# Fitting a nanobody to a charged helix and its neighbouring strand

How can a protein grip a surface that water already suits so well? The target here is a DUF2188 domain-containing protein from Ruthgordonvirinae, and the site consists of a helix rich in charged side chains, a loop and a short strand. Covering a charged or polar group strips away its water, a cost that a binder must repay with salt bridges, hydrogen bonds or close packing.

Target sequence: MAKRGERRPWKVSYEWSSGIRGKDAYSSREVAEMHADRIRAAGEGREDSDVVVKVEYQPTKPRNPVA

Starting nanobody (VHH): QVQLQESGGGLVQAGGSLRLSCAASGSISNFRFTGWYRQAPGKEREFVAGIFSSGVTNYADSVKGRFTISRDNAKNTVYLQMNSLKPEDTAVYYCAVAEDTGTFSIKRLVESMDYWGQGTQVTVSS

Co-folded model of the target and the binder:
Amino acid sequence: MAKRGERRPWKVSYEWSSGIRGKDAYSSREVAEMHADRIRAAGEGREDSDVVVKVEYQPTKPRNPVA
Amino acid sequence: QVQLQESGGGLVQAGGSLRLSCAASGSISNFRFTGWYRQAPGKEREFVAGIFSSGVTNYADSVKGRFTISRDNAKNTVYLQMNSLKPEDTAVYYCAVAEDTGTFSIKRLVESMDYWGQGTQVTVSS
């Protein structure tokens, strides 16, 4: 569970050939890449299981965490 | 230019074990995905096992629990440990790598791979 105000600039987005989409954000590249690869692996053994997965660095503006 | 060299194939009796190796010119840790594929006579090449640079692994249902893929970055080598071998596992085994996993399909993995090895024969006798 991320702490309040923690930056999560590492965005993972995906789209399956079925049209199912999702996205999430992570604080580290290593964790984001791991989740991206888990999504890529999820179609194992399924016919026509194509997925596009992107891992992008998109820094977010900080919130005023205690203002 | 990347070259992949498989080794470790051979003749083994059913129930036996083999370990295949895939050594790359250059660092295998720079590839986003490394996979083992196999092709039996008269059949299409099929996915066996793969490992992403993150360490995430993938197995075909037919080999789960019997085969284990692993990577040794110090040796720039990916291994396939094959246990409890069956005659149905008889095939030429290929390693392959992908530099980019953008549009990625497990079903179409042959089309997604950038470099292929020349293959190593595994023959499992009854």
């Amino acid at each position: 569970m991320a702490k309040r105000g923690e930056r999560r600039p590492w965005k993972v987005s995906y789209e399956w050939s079925s049209g199912i989409r999702g996205k999430d954000a992570y604080s580290s590249r290593e964790v984001a890449e791991m989740h991206a690869d888990r999504i890529r692996a999820a179609g194992e053994g399924r016919e026509d299981s194509d997925v596009v997965v992107k891992v992008e660095y998109q820094p977010t503006k900080p919130r005023n965490p205690v203002a | 230019q990347v070259q992949l060299q498989e080794s470790g194939g051979g003749l083994v009796q059913a129930g036996g074990s083999l370990r295949l190796s895939c050594a790359a010119s250059g660092s295998i840790s720079n590839f986003r995905f490394t996979g083992w594929y196999r092709q039996a006579p008269g059949k299409e090449r099929e996915f066996v096992a793969g490992i992403f640079s993150s360490g995430v692994t993938n197995y075909a249902d037919s080999v789960k629990g019997r085969f284990t893929i692993s990577r040794d970055n110090a040796k720039n080598t990916v291994y396939l440990q094959m246990n409890s071998l069956k005659p149905e596992d008889t095939a030429v085994y290929y390693c392959a790598v992908a530099e980019d996993t953008g549009t990625f399909s497990i079903k179409r993995l042959v089309e997604s791979m950038d470099y292929w090895g020349q293959g190593t024969q595994v023959t499992v006798s009854s």

All structures and binding outcomes described here come from computation rather than measurement. Residues are numbered sequentially along each chain, without an antibody numbering scheme, and CDR1, CDR2 and CDR3 are the nanobody's binding loops. Each variant makes one change to the working design, meaning the best nanobody so far, and is judged against it.

## CDR1 and CDR2 along the helix

Does F52L tend to improve or spoil binding to the target?

Prediction: It tends to spoil it. The binder's F52, in CDR2, lies against D37 and R40 of the target helix. With leucine there, the nanobody cannot be placed reliably on the target, so there are no new contacts to inspect. A flat aromatic ring may cover this stretch of helix in a way that a smaller, branched side chain cannot. F52 stays.

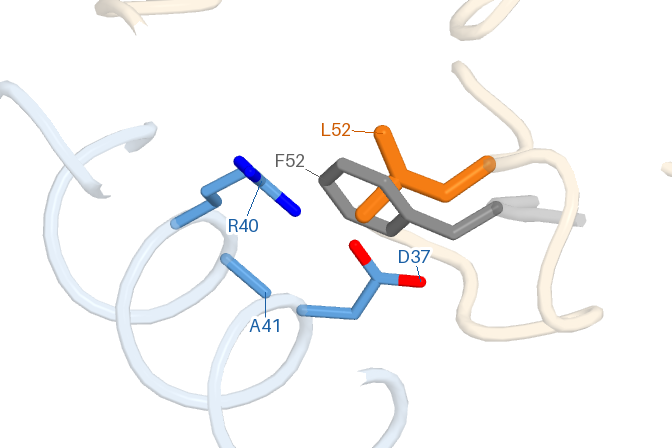
F52L beside target D37, R40 and A41, with the old side chain in gray, the new one in orange and the target's residues in blue. Only one of the repeated predictions is pictured each time, with dashes for its possible hydrogen bonds; the text goes by what most predictions agree on, which may be fewer bonds.

After S53R, does binding go down?

Prediction: No, it stays about level. The binder's S53 only grazes target D37. Arginine forms no salt bridge in its place and instead comes near another positive charge, target R29. The working design keeps serine.

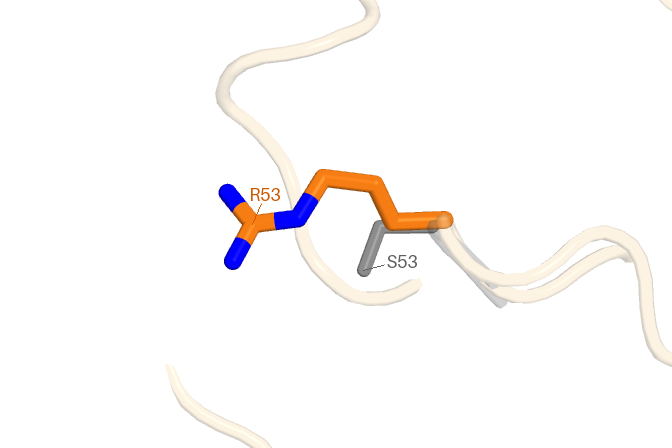
S53R, with no target residue close enough to be drawn.

Does N58R compromise binding?

Prediction: No, binding is about the same. N58 in CDR2 rests on target A41 and E44. Arginine keeps that packing and adds a hydrogen bond to the A41 backbone and a salt bridge with E44. These bring no clear gain, perhaps because shedding water and fixing a flexible side chain cost as much as they return. The change is set aside.

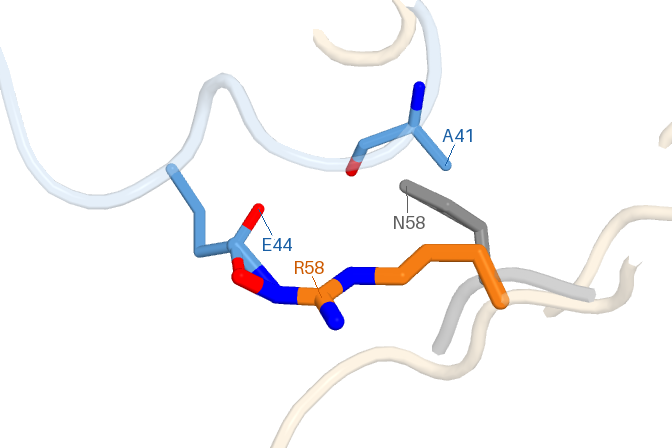
N58R beside target A41 and E44.

Relative to the working design, would R32T raise or lower binding?

Prediction: Lower it, most likely. R32 in CDR1 forms salt bridges with target E33 and D37, although it also sits near the target's positive R40. The threonine variant yields no dependable model of the complex. A short, neutral side chain presumably cannot replace the attraction to those acids, so R32 stays.

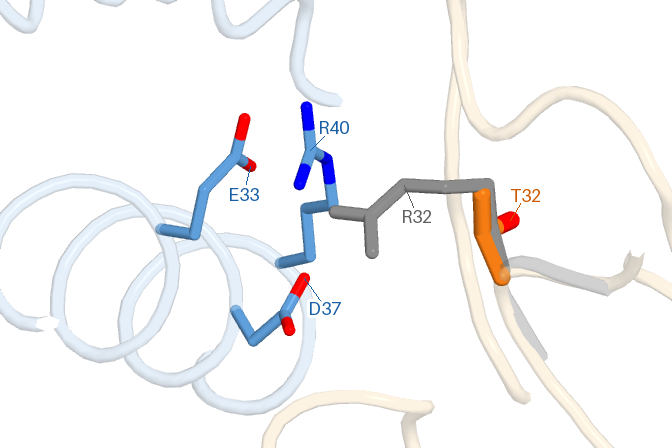
R32T beside target E33, D37 and R40.

## Close contacts at the strand and helix

Is G102S likely to improve binding or spoil it?

Prediction: It seems to do neither. G102 in CDR3 makes a backbone-to-backbone hydrogen bond with V53 of the target strand. Serine only brushes target V51, V52 and V53, which suggests that this particular bond is dispensable. With nothing gained, glycine remains.

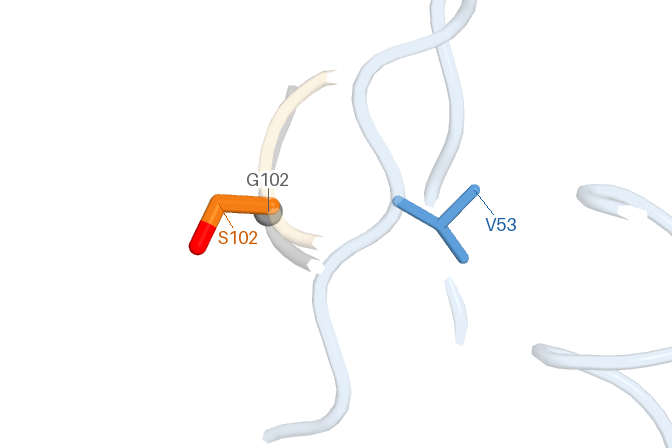
G102S beside target V53.

Does binding fall after S54H?

Prediction: Yes, it falls. S54 in CDR2 sits against target D37 and hydrogen-bonds to it. With histidine, no trustworthy bound arrangement emerges. A small hydroxyl suits a nearby carboxylate, and the larger ring may be unable to make that bond in the available space. S54 is retained.

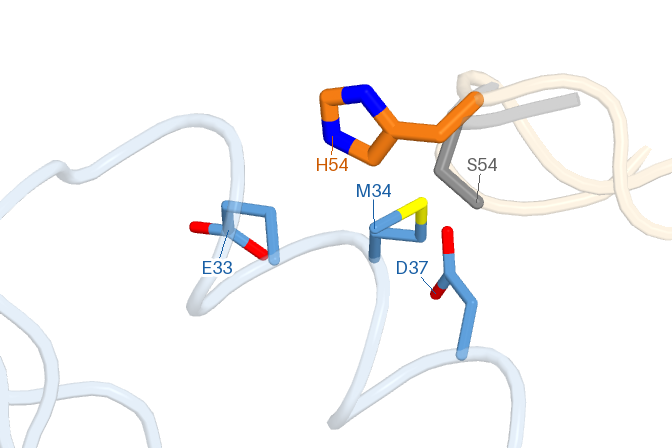
S54H beside target E33, M34 and D37.

Is binding compromised by I106V?

Prediction: No, it is essentially intact. I106 in CDR3 covers target G43 and E44 at the end of the helix. Valine, one carbon smaller, reaches only G43, and the binder's F104 loses its backbone hydrogen bond with target V51. The interface appears to tolerate both losses, but the working design keeps isoleucine.

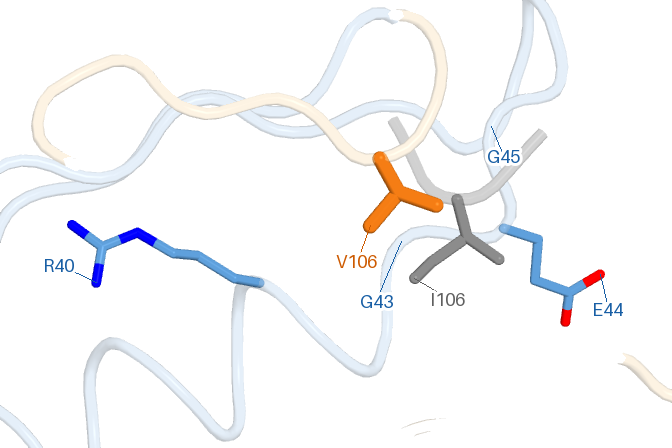
I106V beside target R40, G43, E44 and G45.

Would N58I be expected to raise or lower binding?

Prediction: Raise it, most likely. Isoleucine at this CDR2 position lies against target A41 and E44, just as asparagine does. A compact hydrocarbon may suit the alanine methyl group and the glutamate's carbon stem better than polar asparagine or charged arginine, though the contacts alone do not establish this. N58I enters the working design.

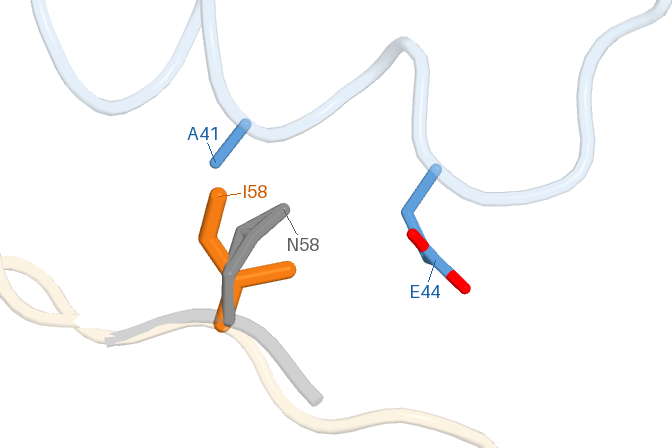
N58I beside target A41 and E44.

Does T103I tend to help or harm binding?

Prediction: It seems to do neither. Both threonine and isoleucine at this CDR3 position lean on V52 of the target strand. The binder's K107 also gains a hydrogen bond to the backbone of target R46, yet the variant shows no clear advantage. T103 stays.

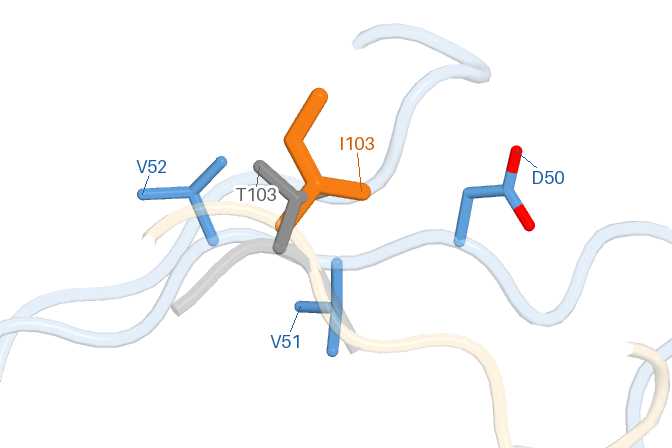
T103I beside target D50, V51 and V52.

With R32S, does binding go down?

Prediction: Yes, it goes down. In the working design, R32 pairs with target E33 and remains near target R40, whereas serine has no lasting contact. In CDR3, F104 loses its packing on target R40 and its backbone bond with V51, and S105 stops packing against target D50. New contacts, from binder F47 to target E44 and from binder K107 to target R46, do not make up the difference. As with threonine, arginine's reach and charge seem to be missed, and R32 is kept.

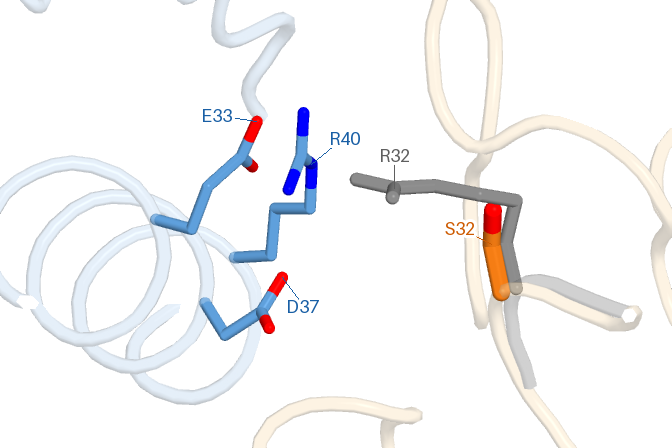
R32S beside target E33, D37 and R40.

## The margins of the interface

Does Y59N compromise binding?

Prediction: It doesn't; it strengthens it. Tyrosine at this CDR2 position makes only glancing contact with target E44, and so does asparagine. The contacts do not explain the gain. Y59N joins N58I in the working design.

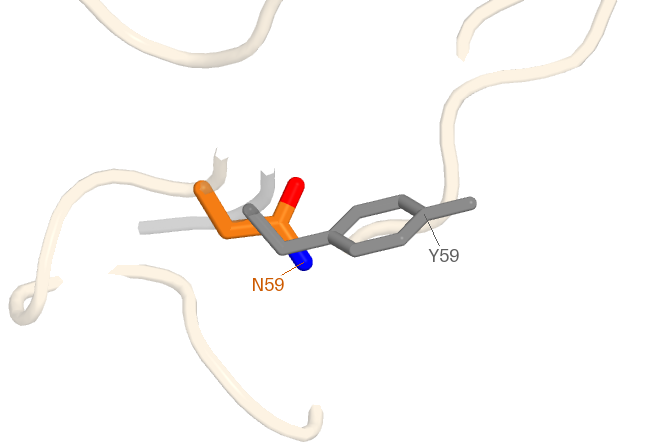
Y59N, with no target residue near enough to be shown.

Relative to the working design, would N59W raise or lower binding?

Prediction: Lower it, and by a large margin. Tryptophan, like asparagine, hardly meets target E44, so the contacts again give no reason. Asparagine, tyrosine and tryptophan fare progressively worse as they grow, which may mean that bulk here disturbs the nanobody's own local structure. N59 stays.

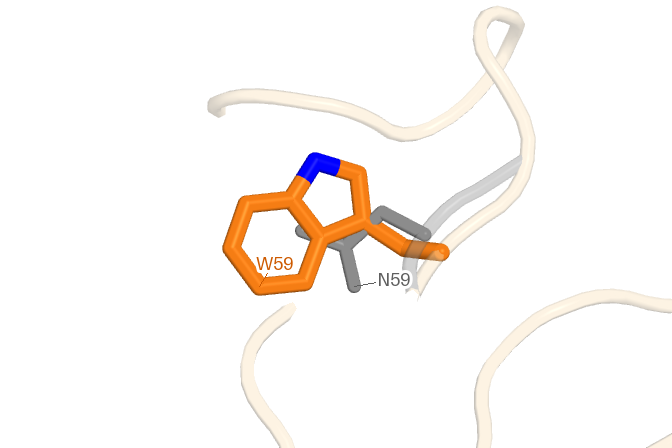
N59W, with no target residue close enough to appear.

Now that the working design carries I58 and N59, does S53R improve or spoil binding?

Prediction: It tends to spoil it. The binder's S53 has no persistent target contact, and arginine only skims target D37. Binder S54 gains packing on target M34, but R32 loses its salt bridge with target E33, and binder T101 and F104 both stop packing against target R40. Arginine finds no useful partner in either test, and in this setting it seems to unsettle other contacts. A change that is neutral in one design can thus be costly in a close relative. Serine remains.

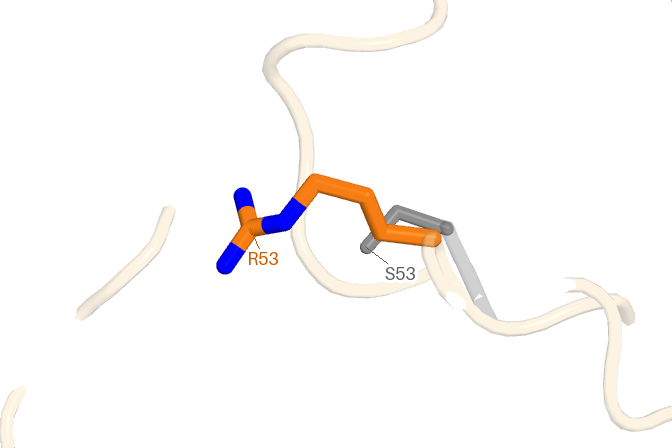
S53R, with no target residue within drawing distance.

Does binding drop after F33I?

Prediction: No, it goes up instead. Neither side chain at this CDR1 position touches the target consistently, but the contacts elsewhere rearrange. Packing appears between binder R32 and target R40, binder F52 and target A41, and binder S54 and target E33. Meanwhile R32 loses its salt bridge with target E33, and binder I58 leaves target A41 and E44. The benefit is probably indirect, perhaps a better seating of CDR1 and CDR2 on the helix. F33I is carried forward.

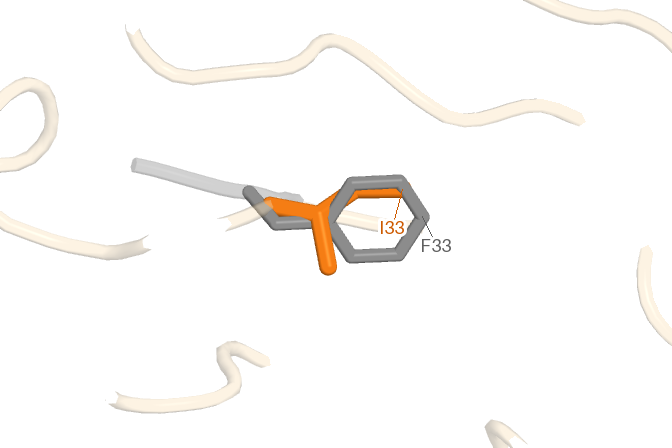
F33I, with no target residue close enough to be drawn.

## CDR3 where the target's loop meets its strand

Is binding compromised by S105T?

Prediction: Yes, severely. The binder's S105 hydrogen-bonds to D50 in the target loop. Threonine also has a hydroxyl, yet it merely rests against D50, and the nanobody shifts on the target. The packing gained with F33I disappears, while binder R32 pairs again with target E33, and binder I58 and K64 return to target E44. The added methyl group may keep the hydroxyl from lining up with the carboxylate. S105 stays.

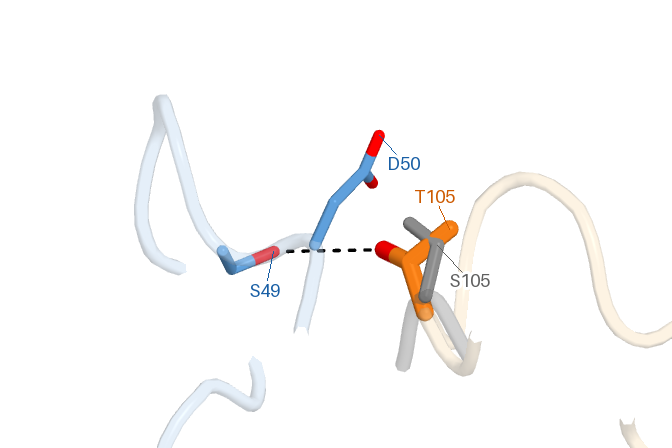
S105T beside target S49 and D50.

Would F104N be expected to raise or lower binding?

Prediction: Lower it greatly. The binder's F104 packs against R40 of the target helix while its backbone bonds with V51 of the target strand. The asparagine variant has no reliable placement on the target. Since asparagine could in principle make the same backbone bond, losing the large nonpolar ring is the likelier cause. F104 is retained.

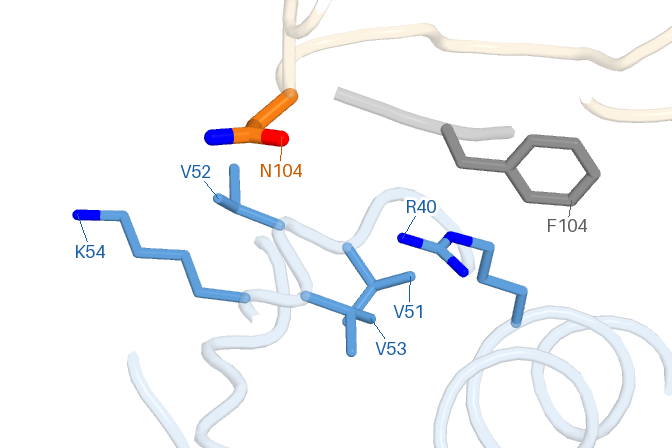
F104N laid onto the earlier design's pose, beside target R40, V51, V52, V53 and K54.

## The interface as a whole

The best design overall carries F33I, N58I and Y59N. It is predicted to bind far better than the starting nanobody, and its interface is modelled with confidence.

Final sequence: QVQLQESGGGLVQAGGSLRLSCAASGSISNFRITGWYRQAPGKEREFVAGIFSSGVTINADSVKGRFTISRDNAKNTVYLQMNSLKPEDTAVYYCAVAEDTGTFSIKRLVESMDYWGQGTQVTVSS

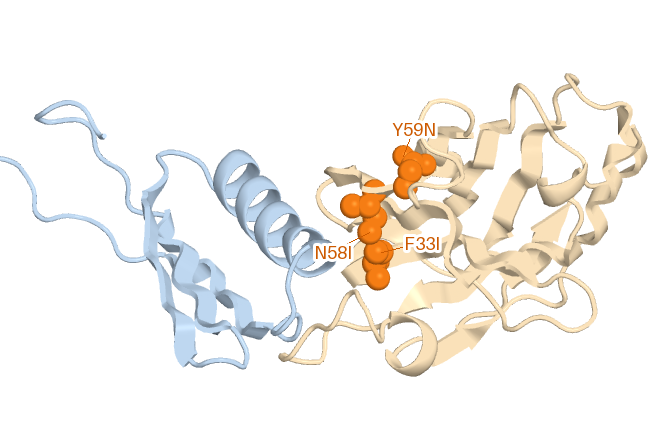
The whole final complex, with the target in pale blue, the binder in pale orange and the side chains that differ from the start as orange spheres.

Along the target helix, the predictions favor a binder that surrounds D37 with complementary chemistry: a long, positive R32 for a salt bridge, a small S54 for hydrogen bonding, and an aromatic F52 that also covers target R40 and A41. The binder's V56, which no variant tests, adds packing on target M34, D37 and R38.

In CDR3, they favor an aromatic F104 spanning target R40 and V51, and an unbranched S105 offering its hydroxyl to target D50. The binder's K107 and R108 also engage the target loop, with R108 forming a salt bridge to D50, though neither is tested. Binder positions 102, 103 and 106 tolerate the modest changes tried.

Around this core, the predictions favor isoleucine at binder positions 33 and 58 and asparagine at 59, although none holds a steady target contact in the final model. They argue against shortening R32, replacing the rings at 52 and 104, enlarging the serines at 54 and 105, and placing arginine at 53 or tryptophan at 59.